# A minibinder on ATP synthase subunit delta

The surface this binder covers is built from helices and the loops that join them, with hydrophobic side chains set among polar and charged ones. It belongs to ATP synthase subunit delta from Lachnospiraceae, and the sequence used may be a single domain of that protein.

Target sequence: MSRTGRLYGDSLYDLAAGEGLEEAIREQMEQIRELFRENPAYVKLLSQPVIPLEERKKLIEEAFGSQAERYLVNFLKLLCDRGLLREYPECCRAFAARYDRDRGIVRAEAVSAVRLSEEQMEALRKKLEKFSGRQVKLSQRLDPGVLGGLRVEMEGKSLDGTVKGRLQGIAEKLNEMT

Starting binder, a minibinder of 68 residues: MSEESLSERIERLVRDYQAEQTDEYEALRALAASEGLTVREFFEREKREARVQRLIDLQENGIIVFPQ

The predicted pose of the binder on its target:
């Protein structure tokens, strides 16, 4: 699949942020993303080239015109016009990533051989916040092949080298559990 | 007025569009019958007509299942 959705999502974010609407639009984009997943017939209908574009845009307006910000409604019409509605999930991902970055939120993933408890996850999240100086959203993924029993990825980069000493207490606690 | 959820609204919009196209299909079926043709024979003859091609495409793409 093309990377076009990232370009369009980034462009929408720039417009939204310029108007102070990024929070509202982010929430609405996620709601509509779920609606599209739940209603594939609607998305297929909007994707039919033999239906005049004006009629397809009218269906978009009737569905969302009173429920969503005008920028977002017009964005959906633009995607429809360009035959890019299938890229909408990637647009949402790109928008959300920009939203989090501008708010100083860092996404991190703990990749571990053994599932971490809620207490272990919270302890790790707090240490990552102290290390980075930023708010951290932490998730976990199991990978039995991970060396040392735990790896942390932050902003798509491994945190191994420079933070190893600060995280060593958690890694040692996890090893003690085996 | 209406306390229709957004999901219900989207489902209704699809249903209303499908109903409109089904009405057009039924009119074309009646026309085919008046000429002694099945719907299939009529559509094969009239493929170049945009409204017929739209109905064919909508069925082939799974948007509508027309009654037999």
């Amino acid at each position: 699949m093309s990377r076009t959705g990232r370009l369009y999502g980034d462009s929408l974010y720039d417009l939204a942020a310029g108007e102070g609407l990024e929070e509202a639009i982010r929430e609405q984009m996620e709601q509509i993303r779920e609606l599209f997943r739940e209603n594939p017939a609607y998305v297929k209908l909007l994707s039919q080239p033999v239906i005049p574009l004006e009629e397809r845009k009218k269906l978009i307006e009737e569905a969302f015109g009173s429920q969503a910000e005008r920028y977002l409604v017009n964005f959906l019409k633009l995607l429809c016009d360009r035959g890019l509605l299938r890229e909408y999930p990637e647009c949402c991902r790109a928008f959300a990533a920009r939203y989090d970055r501008d708010r100083g939120i860092v996404r991190a993933e703990a990749v571990s051989a053994v599932r971490l408890s809620e207490e272990q996850m919270e302890a790790l999240r707090k240490k990552l916040e102290k290390f980075s100086g930023r708010q951290v959203k932490l998730s976990q993924r199991l990978d039995p092949g991970v060396l040392g029993g735990l790896r942390v990825e932050m902003e798509g980069k491994s945190l191994d080298g420079t933070v190893k000493g600060r995280l060593q207490g958690i890694a040692e606690k996890l090893n003690e559990m085996t | 007025m209406s306390e229709e959820s957004l999901s219900e609204r989207i489902e209704r919009l699809v249903r209303d569009y499908q109903a409109e196209q089904t009405d057009e299909y039924e009119a074309l079926r009646a026309l085919a019958a008046s000429e002694g043709l099945t719907v299939r024979e009529f559509f094969e003859r009239e493929k170049r007509e945009a409204r017929v091609q739209r109905l064919i495409d909508l069925q082939e793409n799974g948007i509508i299942v027309f009654p037999q």

The binder's first helix lies across target L35, Y42, L45, A63 and F64. Its third helix and the following loop meet a target loop bearing Q48, V50 and I51. All structures here, and every judgement of whether binding rises, falls or holds, come from computation rather than measurement.

## The first helix

The first candidate is V14A/Y17F. Binder V14 rests on target A41 and Y42, and binder Y17 on target L45 and I51. Benchmarked against the starting design, the candidate ranks far lower for predicted binding. The model cannot place it reliably on the target. Alanine gives up hydrophobic bulk and phenylalanine a hydroxyl, and either loss could be responsible.

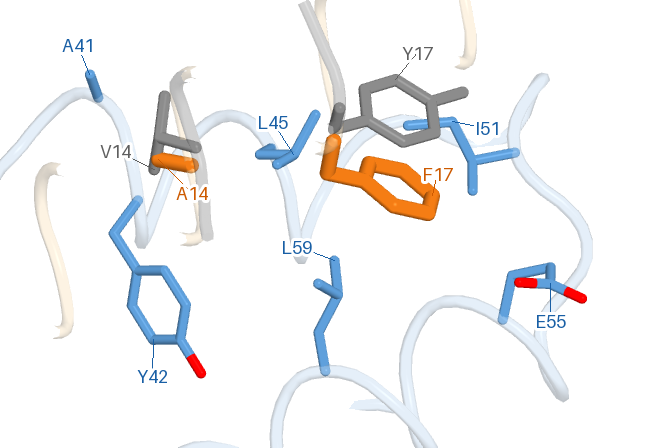
Binder V14A and Y17F near target A41, Y42, L45, I51 and E55, with old side chains gray, new ones orange and target residues blue. The close-ups each come from a single predicted structure, whose polar contacts are dashed; a bond that most other predictions lack is treated as absent in the text.

In S7T/R9Y/I10Y/L13K, binder S7 starts out grazing target L35, E38 and N39, while R9 lies against target A63 and hydrogen-bonds to its backbone. Binder I10 sits among target L35, N39, Y42 and F64, and L13 touches target E62 and A63. According to the prediction, the candidate binds far worse than the starting design. No dependable pose emerges. Crowding at position 10 and a charge at position 13 are both plausible causes.

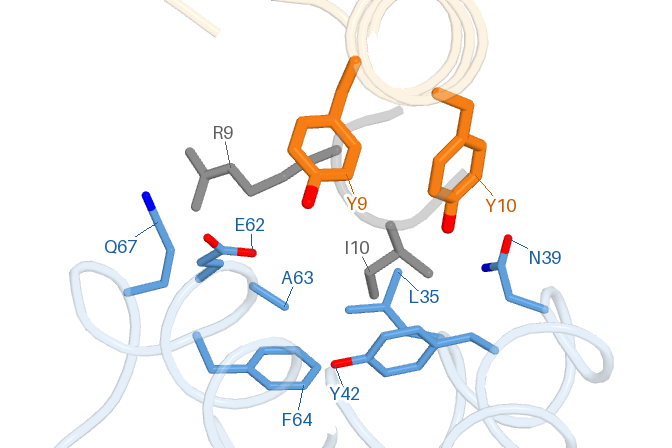
Binder I10Y and R9Y, laid onto the earlier pose, near target L35, N39, Y42, A63 and F64.

## The third helix and its neighbours

V14I/R54L/D57Y/N61Q changes binder V14, which meets target A41 and Y42, along with R54 and D57, which lie against target V50, and N61, which hydrogen-bonds to target Q48. Predicted binding falls far below that of the starting design. The binder's position becomes uncertain. Both contacting helices are altered, so no one substitution can be singled out.

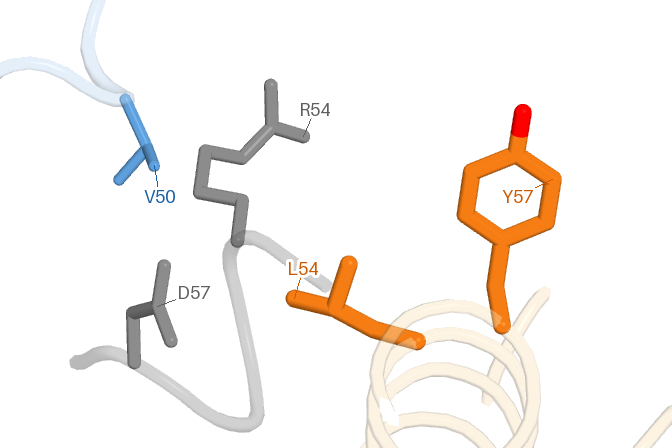
Binder R54L and D57Y, laid onto the earlier pose, beside target V50.

R9Y/E11R/R54Q/I63L is spread more widely. Binder R9 bonds to the backbone of target A63, E11 brushes target N39, R54 touches target V50, and I63 rests on target K44 and Q48. According to the structural model, these substitutions greatly decrease binding. The complex is again unresolved. R9Y recurs here, which casts suspicion on the loss of that arginine without isolating it.

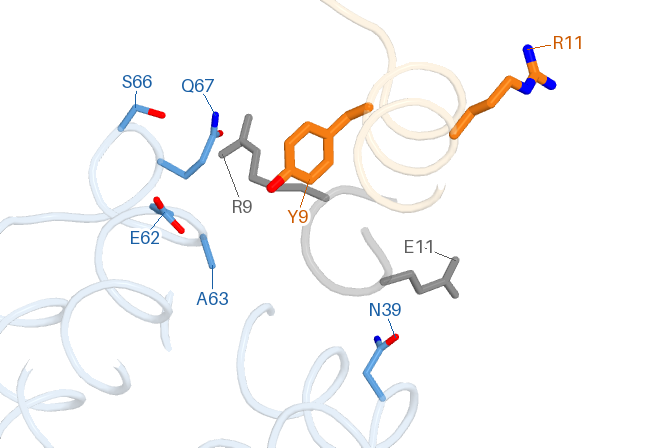
Binder R9Y and E11R, laid onto the earlier pose, near target N39, E62, A63 and Q67.

## The second helix

E46N replaces a binder glutamate that has no consistent contact with the target. The candidate is predicted to bind far more tightly than the starting design and becomes the best design so far. The asparagine makes no lasting contact either, so the interface does not explain the result. Removing a negative charge may alter the binder's own fold or its overall electrostatics.

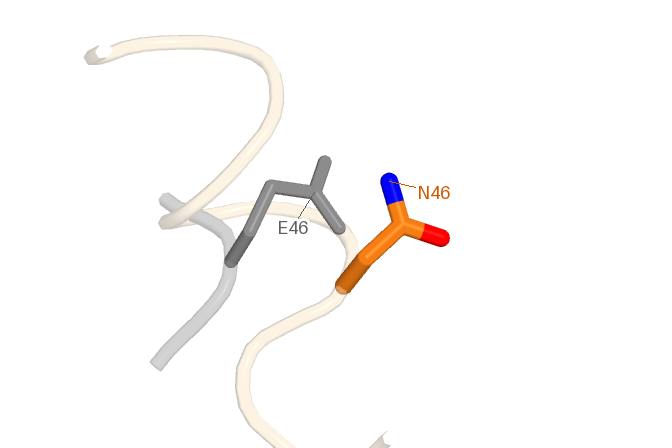
Binder E46N, with no target residue close enough to be drawn.

## Along the first helix

S7G/R9M/L13I/R54E is built on the E46N design. Binder S7 skims target L35, E38 and N39, R9 bonds to the backbone of target A63, L13 lies on target E62 and A63, and R54 meets target V50. Against the best design so far, the candidate ranks far lower for predicted binding. It has no well-defined pose. Glycine may loosen the helix, methionine cannot donate arginine's hydrogen bond, and the new glutamate may repel target E55.

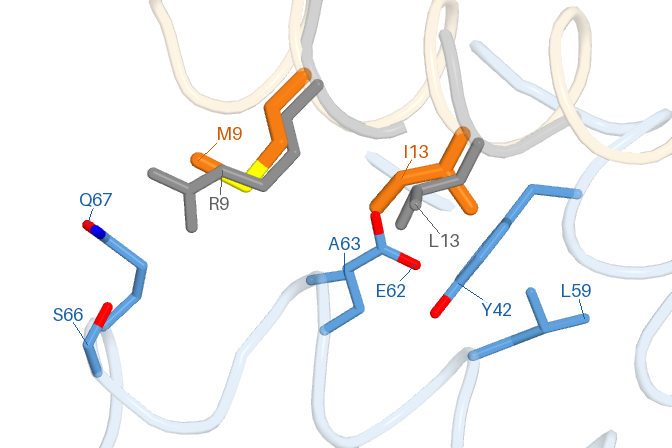
Binder L13I and R9M near target Y42, L59, E62, A63 and Q67.

L13F changes only the binder leucine lying against target E62 and A63. The prediction has it binding far worse than the best design so far. The model finds no convincing placement. Since phenylalanine is also hydrophobic, the likely problem is shape: a rigid ring may not fit where the two helices approach.

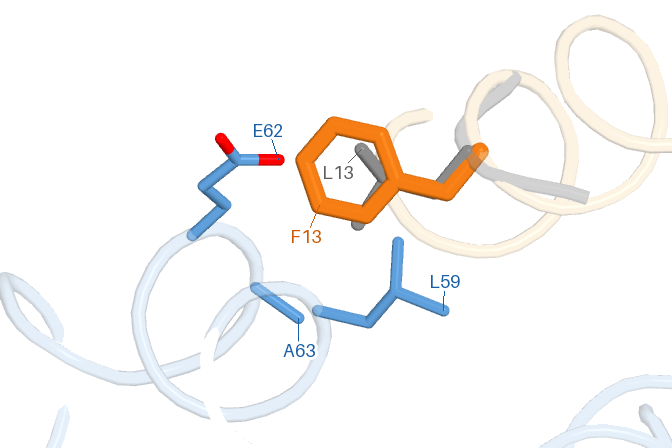
Binder L13F near target L59, E62 and A63.

Q21L alters a binder glutamine that stays largely clear of the target. With this substitution, computed binding drops sharply from the best design so far. The leucine also stays clear, while binder Y17 gains a hydrogen bond to target E55 and packing against E55 and target L59. These added contacts do not account for the outcome.

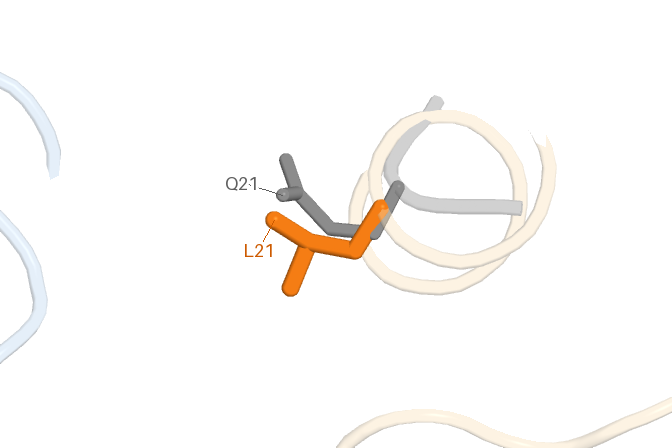
Binder Q21L, with no target residue within drawing range.

I10A/L13A shortens binder I10, which contacts target L35, N39, Y42 and F64, and L13, which contacts target E62 and A63. In the structural model, the pair greatly weakens binding. No reliable complex forms. Methyl groups probably leave this hydrophobic surface poorly filled, although the share of each position is unknown.

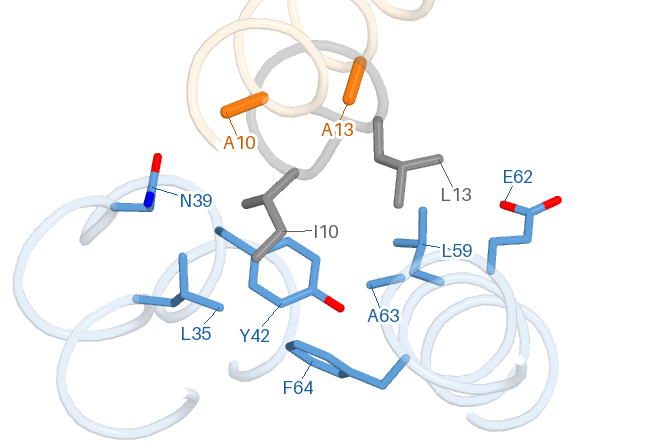
Binder I10A and L13A, laid onto the earlier pose, near target L35, Y42, E62, A63 and F64.

## Around target V50, I51 and E55

R54Y replaces the binder arginine that rests on target V50. The candidate is expected to bind far more loosely than the best design so far. The tyrosine instead lies on target P52 and hydrogen-bonds to target E55, and binder N61 loses its bond to target Q48. The ring may shift the third helix, and it also removes a positive charge near a target glutamate.

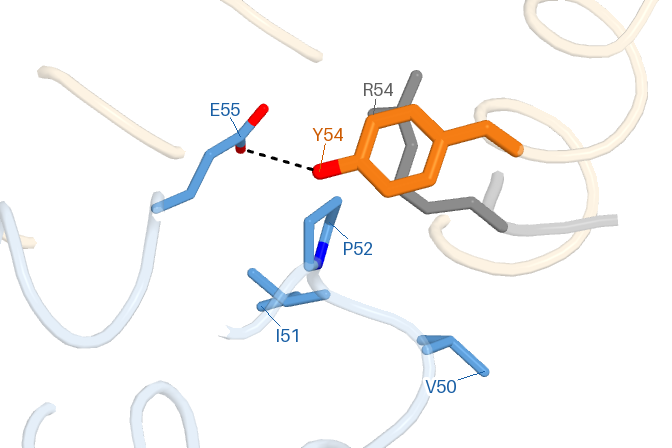
Binder R54Y near target V50, I51, P52 and E55.

Y17N exchanges the binder ring covering target L45 and I51 for a short amide. Compared with the best design so far, it ranks far lower for predicted binding. Its placement on the target is uncertain. Asparagine is probably too small and polar to cover these aliphatic residues.

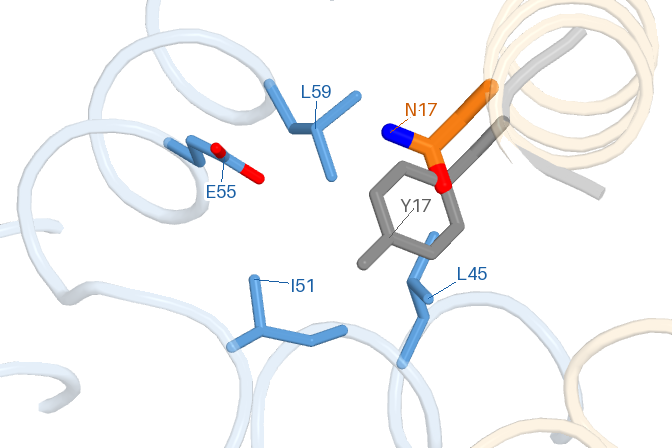
Binder Y17N near target L45, I51, E55 and L59.

E11Q/R54K changes binder E11, in slight contact with target N39, and binder R54, against target V50. According to the prediction, the candidate binds better than the best design so far, and both substitutions are carried forward. Binder Q11 and S7 now hydrogen-bond to target N39. Binder K54 keeps the V50 contact and forms a salt bridge with target E55. Lysine plausibly suits this spot by offering a hydrocarbon stem to the valine and a charged tip to the glutamate, but either substitution could supply the gain.

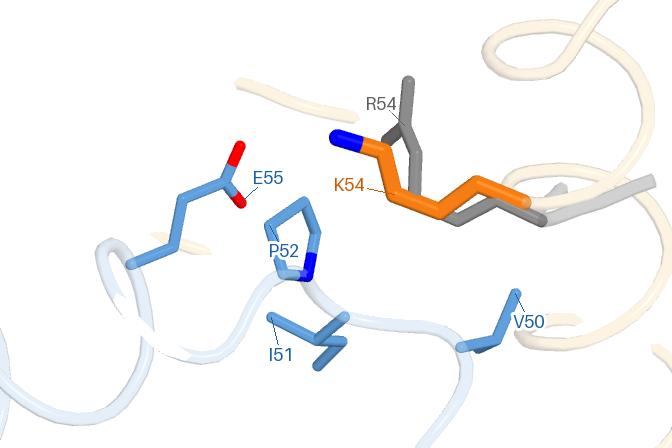
Binder R54K near target V50, I51, P52 and E55.

## Across both contacting helices

L6G/I10L/K54P/N61M begins from binder L6 on target L35 and F64, and I10 among target L35, N39, Y42 and F64. Binder K54 spans target V50 and E55, while N61 has a backbone hydrogen bond with target K44 and another bond to target Q48. Predicted binding is far below that of the best design so far.

Binder L10 retains the isoleucine's partners, but G6 and P54 scarcely reach the target, and M61 merely leans on target Q48. The salt bridge disappears, as do the hydrogen bonds from binder R9 and Q11. New packing of binder R9 on target Q67 and binder L58 on target V50 apparently cannot compensate. Proline may also distort the third helix.

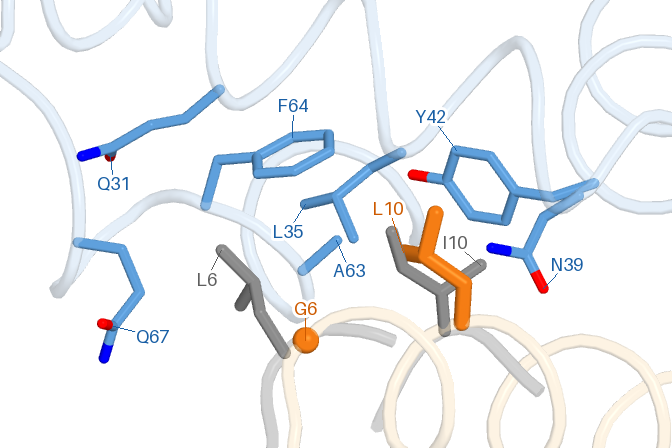
Binder I10L and L6G near target L35, N39, Y42, A63 and F64.

In Y17V/L58F, both original binder residues touch target I51. Binder Y17 also covers target L45 and, in the best design so far, hydrogen-bonds to target E55. The structural model indicates a large decrease in binding. It gives no trustworthy pose. Valine lacks tyrosine's reach and hydroxyl, and phenylalanine may crowd target I51.

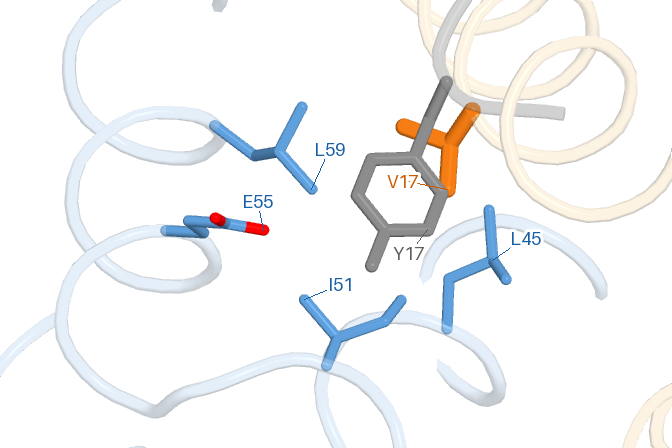
Binder Y17V near target L45, I51, E55 and L59.

## The binder loop and the hydrophobic patch

I63E places a charge at the binder loop position that lies against target K44 and Q48. Modelled binding is far looser than for the best design so far. The glutamate keeps both partners, adding a salt bridge to K44 and a hydrogen bond to Q48. However, binder K54 leaves target V50, and binder N61 loses its backbone bond to target K44. The new polar contacts may not repay the cost of stripping water from a carboxylate and disturbing its neighbours.

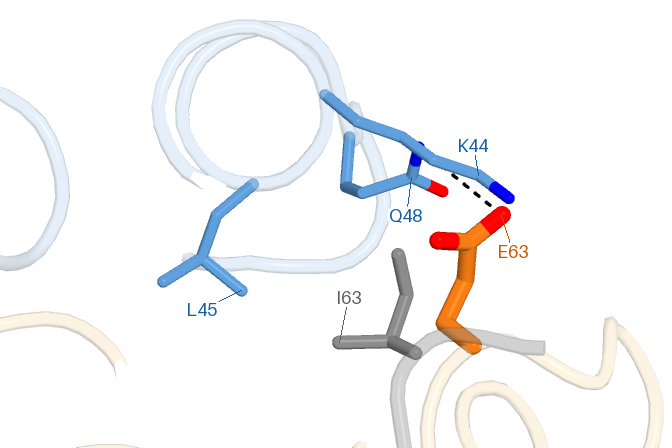
Binder I63E near target K44, L45 and Q48.

I10L/E20R/D57T/I63L involves binder I10, among target L35, N39, Y42 and F64, and E20, which has no regular target partner. Binder D57 touches target V50, and I63 touches target K44 and Q48. The candidate ranks higher for predicted binding than the best design so far and takes its place, with all four substitutions.

Both leucines keep the earlier partners, with binder L10 also reaching target A63 and binder L63 reaching target L45. Binder T57 stays on target V50, R20 remains uninvolved, and K54 gains target I51, while Q11 loses its bond to target N39. Fuller hydrophobic packing is a reasonable explanation, though no substitution can claim the credit alone.

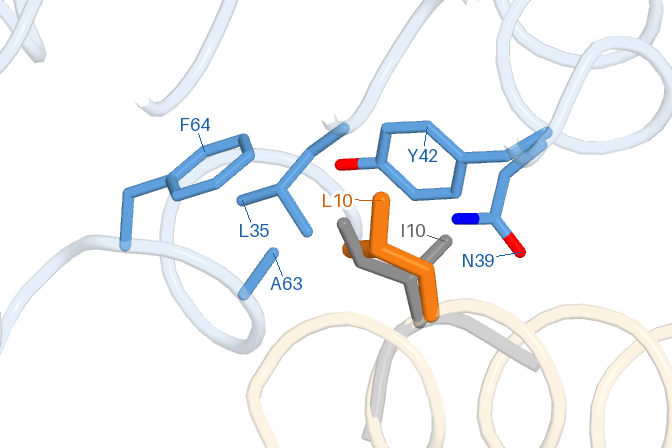
Binder I10L near target L35, N39, Y42, A63 and F64.

## Around target L35

L10Y enlarges the binder residue surrounded by target L35, N39, Y42, A63 and F64. It is predicted to bind far worse than the best design so far. The model no longer settles on a pose. A site that accommodates isoleucine and leucine is probably too confined for a hydroxyl-bearing ring.

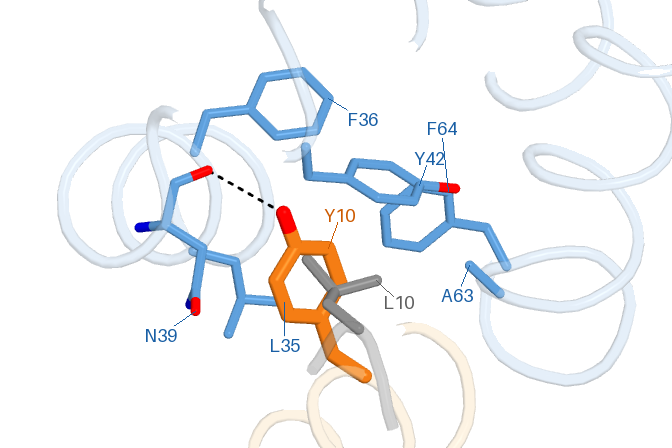
Binder L10Y near target L35, F36, N39, Y42, A63 and F64.

L6P changes a binder leucine that now touches target L35 and Q67. Computed binding is about level with the best design so far, which is retained. Proline keeps the L35 contact and gives up Q67. It is probably tolerated because it sits near the start of the helix, where its missing backbone NH matters little.

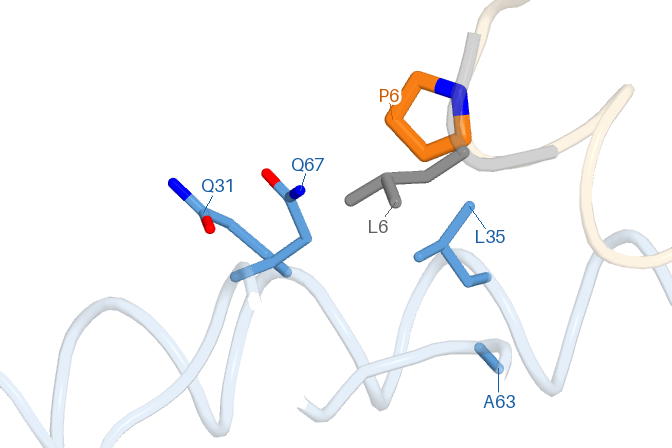
Binder L6P near target Q31, L35, A63 and Q67.

## What this target asks of a binder

The best design overall carries I10L/E11Q/E20R/E46N/R54K/D57T/I63L. It is predicted to bind far better than the starting design, with a confidently modelled interface.

Final binder sequence: MSEESLSERLQRLVRDYQARQTDEYEALRALAASEGLTVREFFERNKREARVQKLITLQENGLIVFPQ

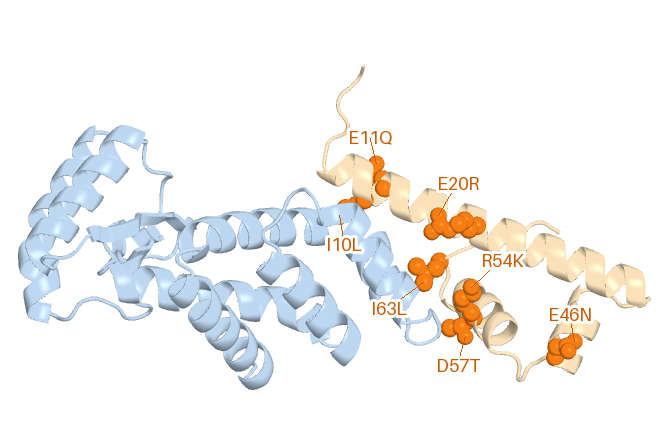
The final complex, with the target pale blue, the binder pale orange and side chains that differ from the start as orange spheres.

On the binder's first helix, the predictions favor medium-sized aliphatic side chains: leucine or isoleucine at position 10 against target L35, Y42 and F64, and leucine at 13 against target E62 and A63. They favor tyrosine at 17, covering target L45 and I51 while reaching E55. Binder V14, S7 and R9 complete this face, although none is tested alone. Position 6 accepts leucine or proline.

Around the target loop, the favored arrangement has binder K54, T57 and L58 against target V50 and I51, binder N61 hydrogen-bonding to target K44 and Q48, and an aliphatic residue at binder position 63. Away from the interface, the predictions favor asparagine at binder position 46 and glutamine over leucine at 21, for reasons the contacts leave open.

The predictions argue against tyrosine at binder positions 10 and 54, phenylalanine at 13, shrinking 10 and 13 together, a small residue at 17, and glutamate at 63. On this surface, an added hydrogen bond or salt bridge is no guarantee of better predicted binding, particularly when existing contacts are lost along with it.